A binder for this site on bacterial single-stranded DNA-binding protein has to meet two kinds of chemistry at once. A helical stretch presents acidic, basic and polar side chains, which give up water reluctantly, while the neighbouring strands offer nonpolar ones, which are readily buried. The binder here is a nanobody, mutated one residue at a time, with each variant compared against the running best. All complexes are modelled and all binding outcomes are predicted from them, so nothing here has been measured.

Target sequence: MVRFNRVIIAGNLVRDPEVRFLPSGTSVTNFTVAVNHTFRQNDDVREEVSYFDVVVFGRQGENCAEYLSKGRAVLVEGRLRQRRWETNDGQRRSKVEIVAQNVQFLGSPRSEGREEEPVVEPIVDETEEDIPF

Starting nanobody sequence: EVQLQASGGGLVQPGGSLRLSCAASGILFSDYRVSWYRQAPGKQREVVATIFTNGLTAYQDSVEGRFTISRDMAKNTVYLQMNSLKPEDTAVYFCNAYRRLPRPAEYWGQGTQVTVSS

Predicted complex (target, then binder):
Amino acid sequence: MVRFNRVIIAGNLVRDPEVRFLPSGTSVTNFTVAVNHTFRQNDDVREEVSYFDVVVFGRQGENCAEYLSKGRAVLVEGRLRQRRWETNDGQRRSKVEIVAQNVQFLGSPRSEGREEEPVVEPIVDETEEDIPF
Amino acid sequence: EVQLQASGGGLVQPGGSLRLSCAASGILFSDYRVSWYRQAPGKQREVVATIFTNGLTAYQDSVEGRFTISRDMAKNTVYLQMNSLKPEDTAVYFCNAYRRLPRPAEYWGQGTQVTVSS
């Protein structure tokens, strides 16, 4: 049986991250990443933007919430997860989101002191703890 | 030496309010994520609310809308305002301070008992 599910994106947060706690006590952080794709059609340069919802569990997610904000650039490595549910009126709905394994902070916010860039290293080193899957 | 002193617990009727305080010495709360945890008898300690260094707050679903975490930087103190208290909120409440950078550090305060009963 084939088992492979990986996704890597880089883009900018469309709004500040949000954090909540599951009943188990595990933190869940959510944010949306805008990924631009520029391509040439004939001699015209066109641009397409896609929005990807990202879920980060545990302390890596808390780090995201603390250090990221609207407009910040990130690289997200993880897997796609489909959530399915039924609305109160019986309609079936689904949503695909990225469950992050690794989030790297890209770009320096103002490099007042150039310290902002090293944040990427600590985030990469922090393995998410128990993921409630 | 780092010390976190939690206080403000007590006995209160359902629907009542309490405000917990966590005062710190030896660290500045502006550098730390500060959380309130609670532990009921026979249960695992669970997070209730967190205030991050950037001011973002996060809550457990069961307390959102009823509890408010806040901080006073001048007093180096974090508060948990607990409104509309329910019997299931009965627990020992602990404050916790966590910092990732420059090196991870974590400190716990002693607990303060909150009891909600008629």

Numbering runs sequentially along each chain and follows no antibody scheme. The target's helical residues at the site are R59, E62, N63, A65, E66 and Y67, and its strands contribute V19, F21, G25 and F105. In the starting model, the binder's CDR1 reaches the glutamates through R33, CDR2 spans both strand and helix, and CDR3 meets R59 and N63. Framework residue V47 rests against the target's F21 and G25.

According to the prediction, the first mutation, R33S in CDR1, makes the binder far worse at holding the target. The arginine forms salt bridges with the target's E62 and E66 and a hydrogen bond to N63; with serine, the model no longer settles on a reliable arrangement of the complex. A short, neutral side chain presumably supplies neither the reach nor the charge to engage this acidic patch.

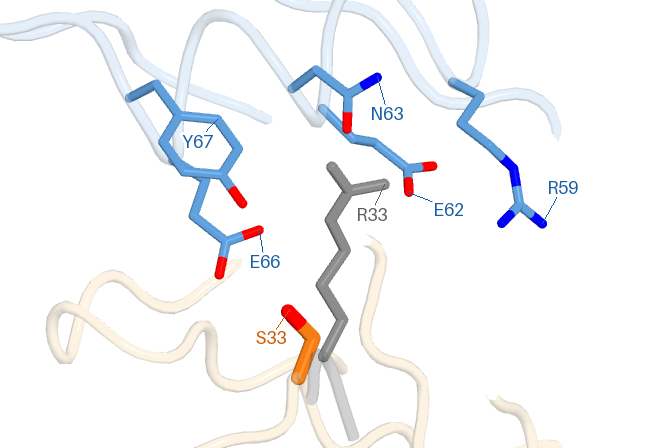
R33S near target residues R59, E62, N63, E66 and Y67, with the old side chain gray, the new one orange and the target's residues blue. Only one of the repeated predictions is pictured each time, with dashes for its possible hydrogen bonds; the text follows the consensus of the predictions, so the two can differ.

In terms of predicted binding, Y98H in CDR3 is neither a gain nor a loss relative to the running best. Tyrosine lies against the target's R59, whereas histidine finds no lasting partner, and the salt bridge from binder E106 to R59 also disappears. A new backbone hydrogen bond between binder D61 and target F21 may compensate. The tyrosine is retained.

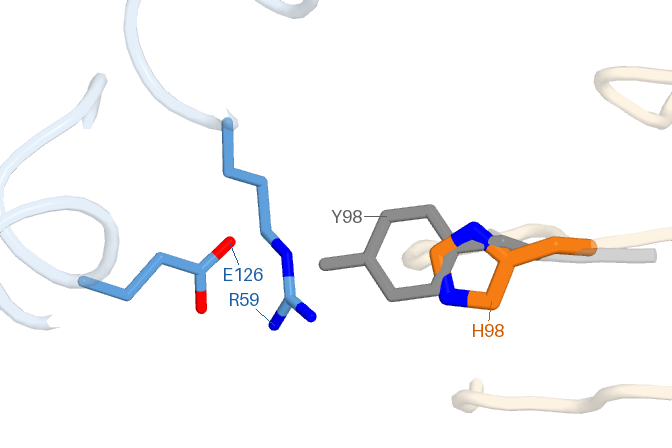
Y98H, shown with target residues R59 and E126.

The A58S variant, altered in CDR2, is predicted to lose a great deal of affinity. Alanine touches the target's V19 and F21, and serine only F21. Elsewhere, binder L101 settles against target Y67, while binder N54 draws back from E66. A plausible reading is that a hydroxyl with little hydrocarbon around it sits poorly on a nonpolar patch.

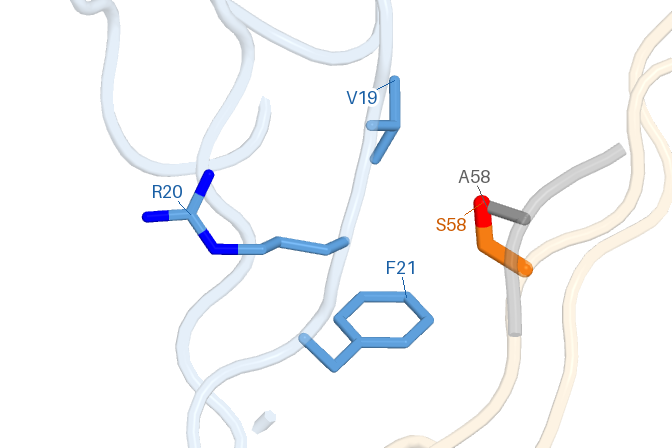
A58S, shown with target residues V19, R20 and F21.

If we introduce D31N in CDR1, the model shows steady binding. Neither aspartate nor asparagine makes persistent contact with the target, so removing the negative charge appears to matter little. The mutation is not kept.

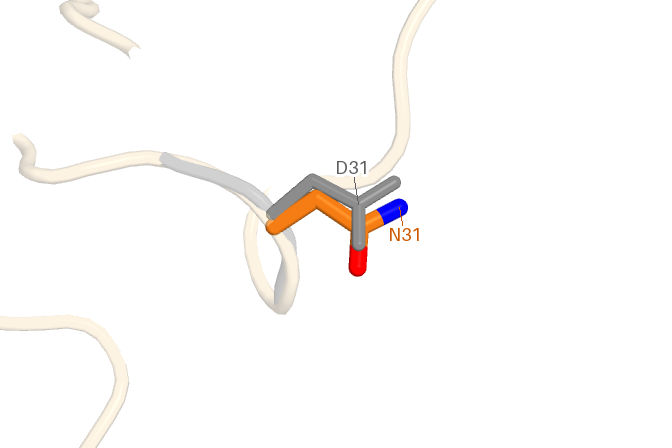
D31N, with no target residue close enough to be drawn.

In round five, T50K in CDR2 is predicted to make the binder better at holding the target. Threonine contacts only the target's F21. Lysine preserves that contact and extends to E62, forming a salt bridge as the binder shifts its pose. Its hydrocarbon stem and charged tip seem well matched to a spot where an aromatic ring neighbours a carboxylate. The T50K variant becomes the running best.

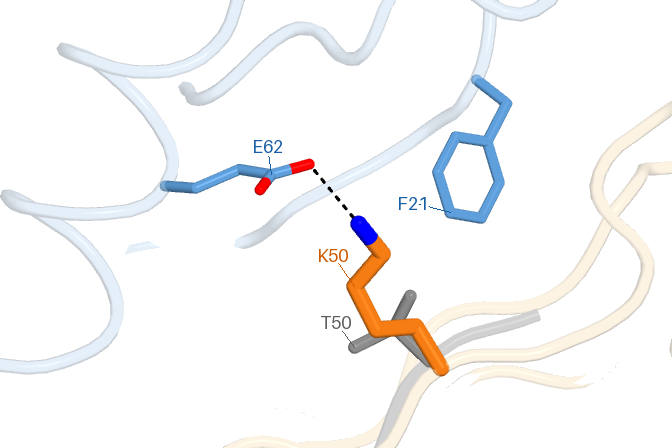
T50K, shown with target residues F21 and E62.

For computed binding, L101I in CDR3 is neither a step forward nor a step back. Leucine only grazes the target's Y67, and isoleucine sits more fully against it, but the closer fit brings no evident benefit. Leucine stays.

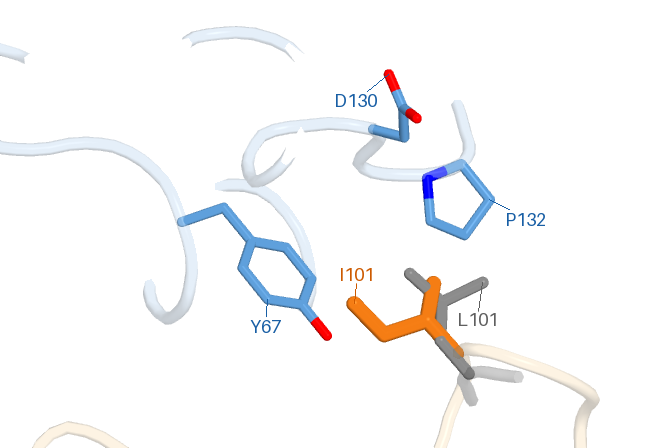
L101I, shown with target residues Y67, D130 and P132.

The K50N variant suffers a large predicted loss of affinity. Asparagine still touches the target's F21 but gives up the contact and salt bridge with E62, and binder R33 now lies near the like charge of target R59. Since threonine and asparagine both fall short of lysine, the ion pair is the likeliest source of its advantage, and K50 remains.

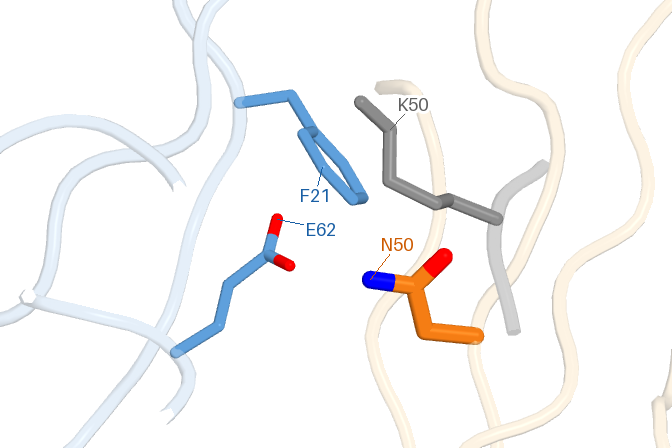
K50N, shown with target residues F21 and E62.

With R100F in CDR3, we can expect tighter binding. Arginine contacts the target's N63, while phenylalanine covers both N63 and Y67. The adjacent binder residue L101 also comes to rest on Y67 and hydrogen-bonds to it through its backbone. Better burial of the tyrosine probably outweighs the accompanying changes, in which binder R33 approaches target R59 and binder N54 eases away from E66. R100F joins T50K in the running best.

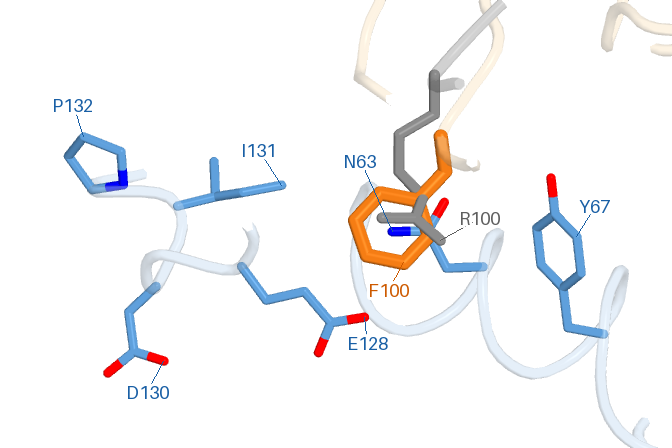
R100F, shown with target residues N63, Y67, E128, D130, I131 and P132.

According to the prediction, L101M leaves the binder no better or worse at holding the target. Methionine lies against the target's Y67 as leucine does, although the backbone hydrogen bond is lost. This position seems tolerant of different nonpolar shapes, and the running best is unchanged.

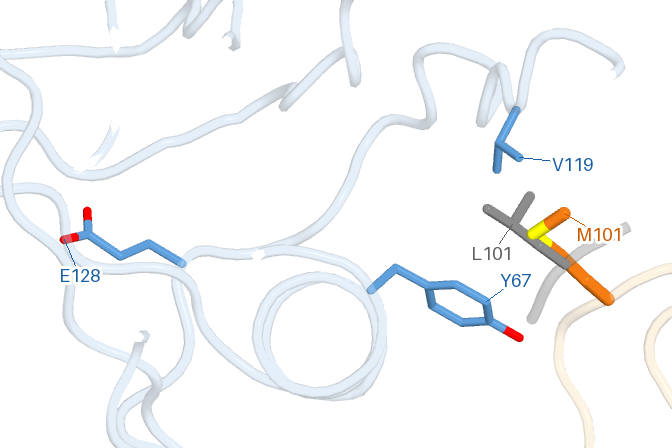
L101M, shown with target residues Y67, V119 and E128.

In terms of modelled binding, Y98A is a large step backward. Alanine loses the contact with the target's R59, and binder F100 leaves N63 and Y67 for R59. A backbone hydrogen bond between binder Y59 and target F21, and relief of the like-charge approach at binder R33, do not make up the difference. Histidine also lost the R59 contact, yet without penalty, so a ring at position 98 may matter chiefly for supporting the shape of CDR3. Y98 is kept.

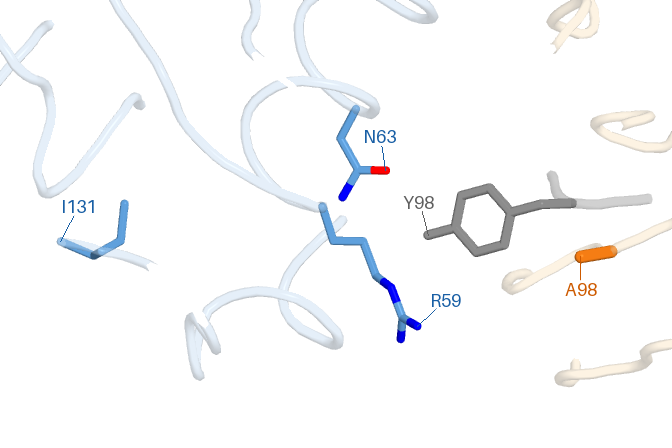
Y98A, shown with target residues R59, N63 and I131.

The A58T variant is expected to keep its affinity. Like serine, threonine touches the target's F21 and loses V19, so the missing V19 contact cannot by itself explain the serine result. Threonine's methyl group may offset the cost of its hydroxyl, although the two were tested in different backgrounds. The mutation is not carried forward.

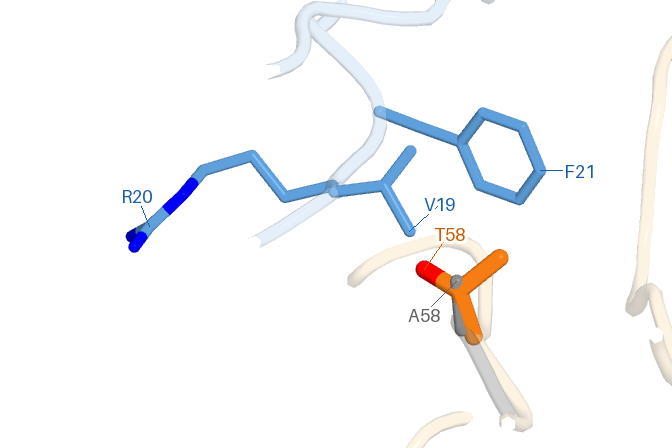
A58T, shown with target residues V19, R20 and F21.

If we introduce A58I instead, the model shows tighter binding. Isoleucine has the same target partners as alanine, V19 and F21, so no new partner accounts for the gain. The larger hydrocarbon probably covers them more completely, in keeping with a series in which serine is penalized and threonine merely tolerated. A58I is added to the running best.

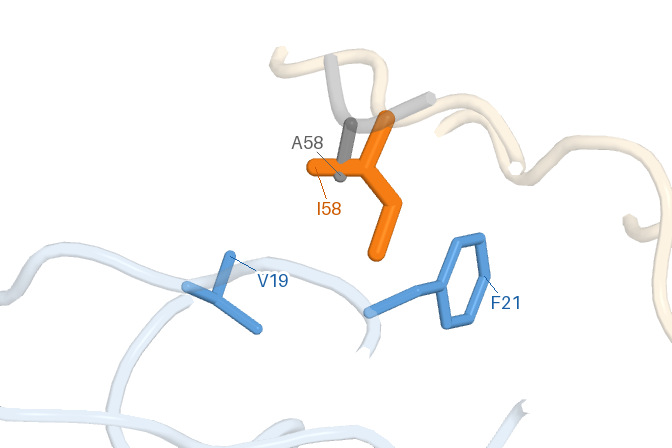
A58I, shown with target residues V19 and F21.

By prediction, F100L makes the binder neither better nor worse at holding the target. Leucine keeps the contacts with the target's N63 and Y67, while the backbone hydrogen bond from binder L101 to Y67 lapses. Position 100 thus appears to call for nonpolar bulk, with aromaticity optional. Phenylalanine remains in place.

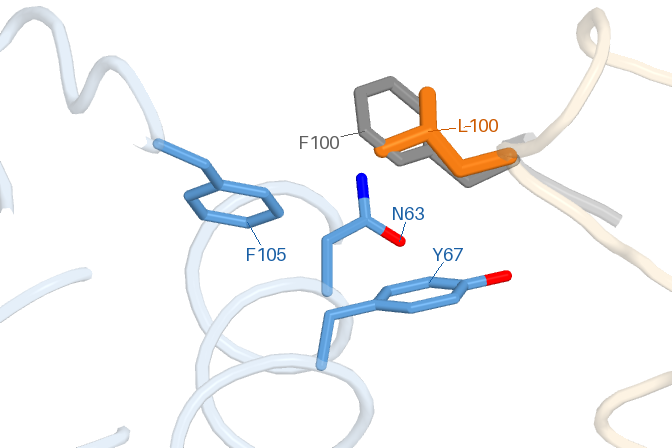
F100L, shown with target residues N63, Y67 and F105.

For predicted binding, Y59N in the binder's CDR2 is neither a gain nor a loss. Both tyrosine and asparagine only brush the target's F21, which suggests that this side chain contributes little in the current pose. The mutation is set aside.

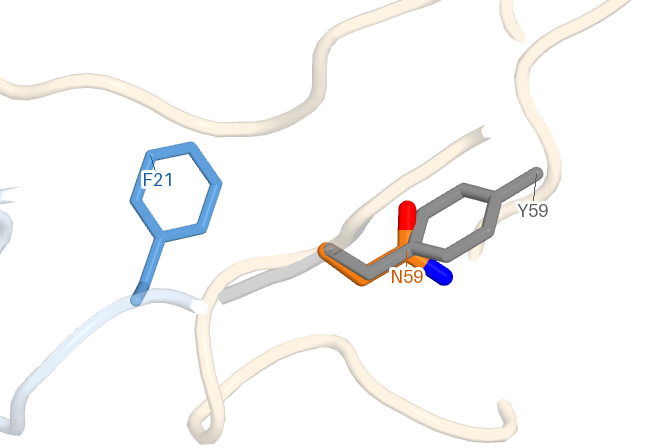
Y59N, shown with target residue F21.

The L56I variant, also altered in CDR2, keeps its computed affinity. Leucine rests on the target's V19, whereas isoleucine makes only glancing contact with V19 and A65. The exact branching of this nonpolar side chain seems unimportant, and leucine is retained.

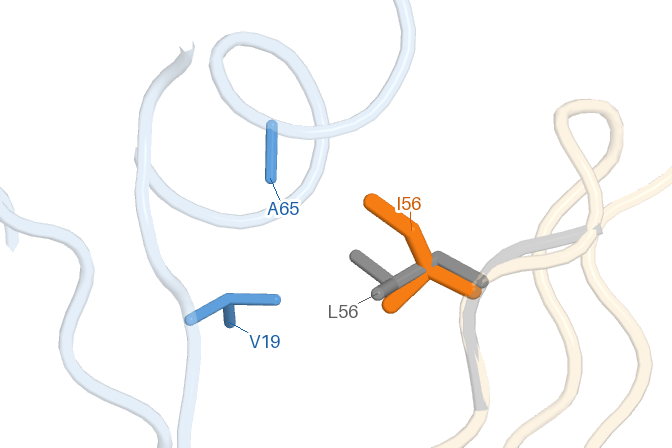
L56I, shown with target residues V19 and A65.

On introducing R33Y, we can expect looser binding. Tyrosine still reaches the target's E62 and E66 and hydrogen-bonds to N63, but it cannot form salt bridges. The like-charge approach to target R59 disappears, binder F52 gains contact with A65, and binder F100 gains a backbone hydrogen bond to Y67, while binder N54 loses its bond to the E66 backbone. Taken with the more severe serine result, this suggests that reach preserves the pose and positive charge adds to the grip. R33 stays.

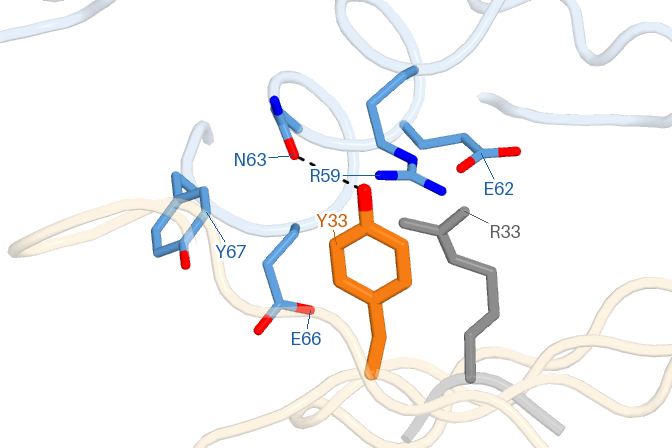
R33Y, shown with target residues R59, E62, N63, E66 and Y67.

According to the prediction, F52W in CDR2 makes the binder worse at holding the target. Tryptophan keeps phenylalanine's contacts with the target's V19, E62 and E66, adds A65, and hydrogen-bonds to the E62 backbone; binder I58 also reaches target R20. However, binder R33 no longer lies snugly against E66, and binder N54 loses its hydrogen bond to that residue's backbone. The larger ring may crowd its neighbours enough to cancel its own gains, and phenylalanine is kept.

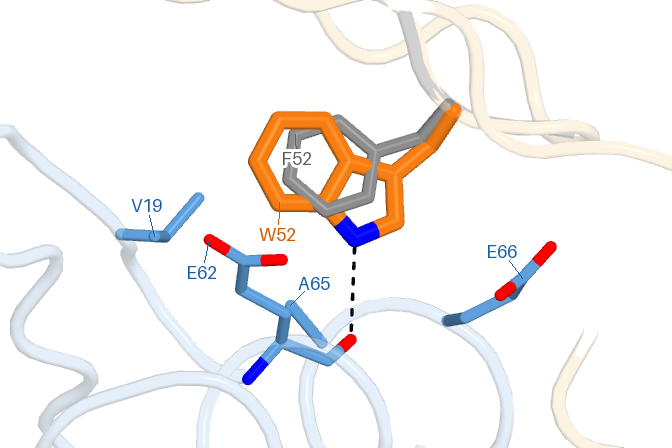
F52W, with the old binder laid onto the new pose, shown with target residues V19, E62, A65 and E66.

The best design overall carries T50K, A58I and R100F. It is predicted to bind far better than the starting nanobody, and its interface is modelled with confidence.

Final nanobody sequence: EVQLQASGGGLVQPGGSLRLSCAASGILFSDYRVSWYRQAPGKQREVVAKIFTNGLTIYQDSVEGRFTISRDMAKNTVYLQMNSLKPEDTAVYFCNAYRFLPRPAEYWGQGTQVTVSS

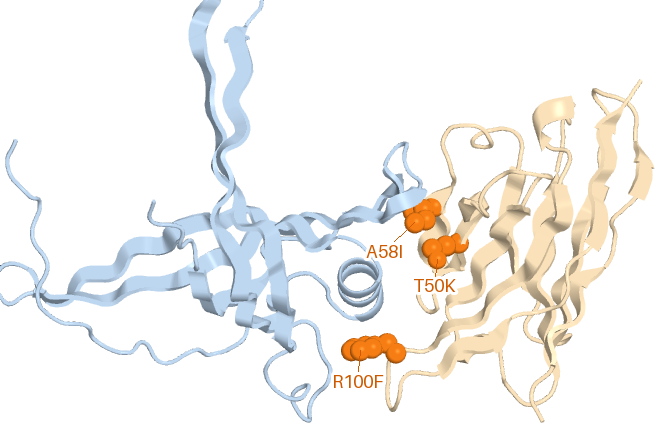
The whole final complex, with the target pale blue, the binder pale orange and the side chains that differ from the start as orange spheres.

The predictions favor a binder that answers each part of this site with matching chemistry. The target's glutamates call for long, positive side chains: arginine at binder position 33 for E62 and E66, and lysine at 50 for E62. The strand residues V19 and F21 favor a hydrocarbon such as isoleucine at 58, and phenylalanine suits position 52, between strand and helix. The target's N63 and Y67 favor phenylalanine or leucine at 100, with a nonpolar neighbour at 101 and a ring retained at 98. Binder V47 on F21, the hydrogen bonds of T53 and N54 around E66, and the E106 salt bridge to R59 complete the modelled interface, although those binder positions were never varied.

Binder positions 31, 56 and 59 tolerate the substitutions tried. The changes to avoid, on these predictions, are removing the positive charge at 33 or 50, placing serine at 58, reducing 98 to alanine, and enlarging 52 to tryptophan.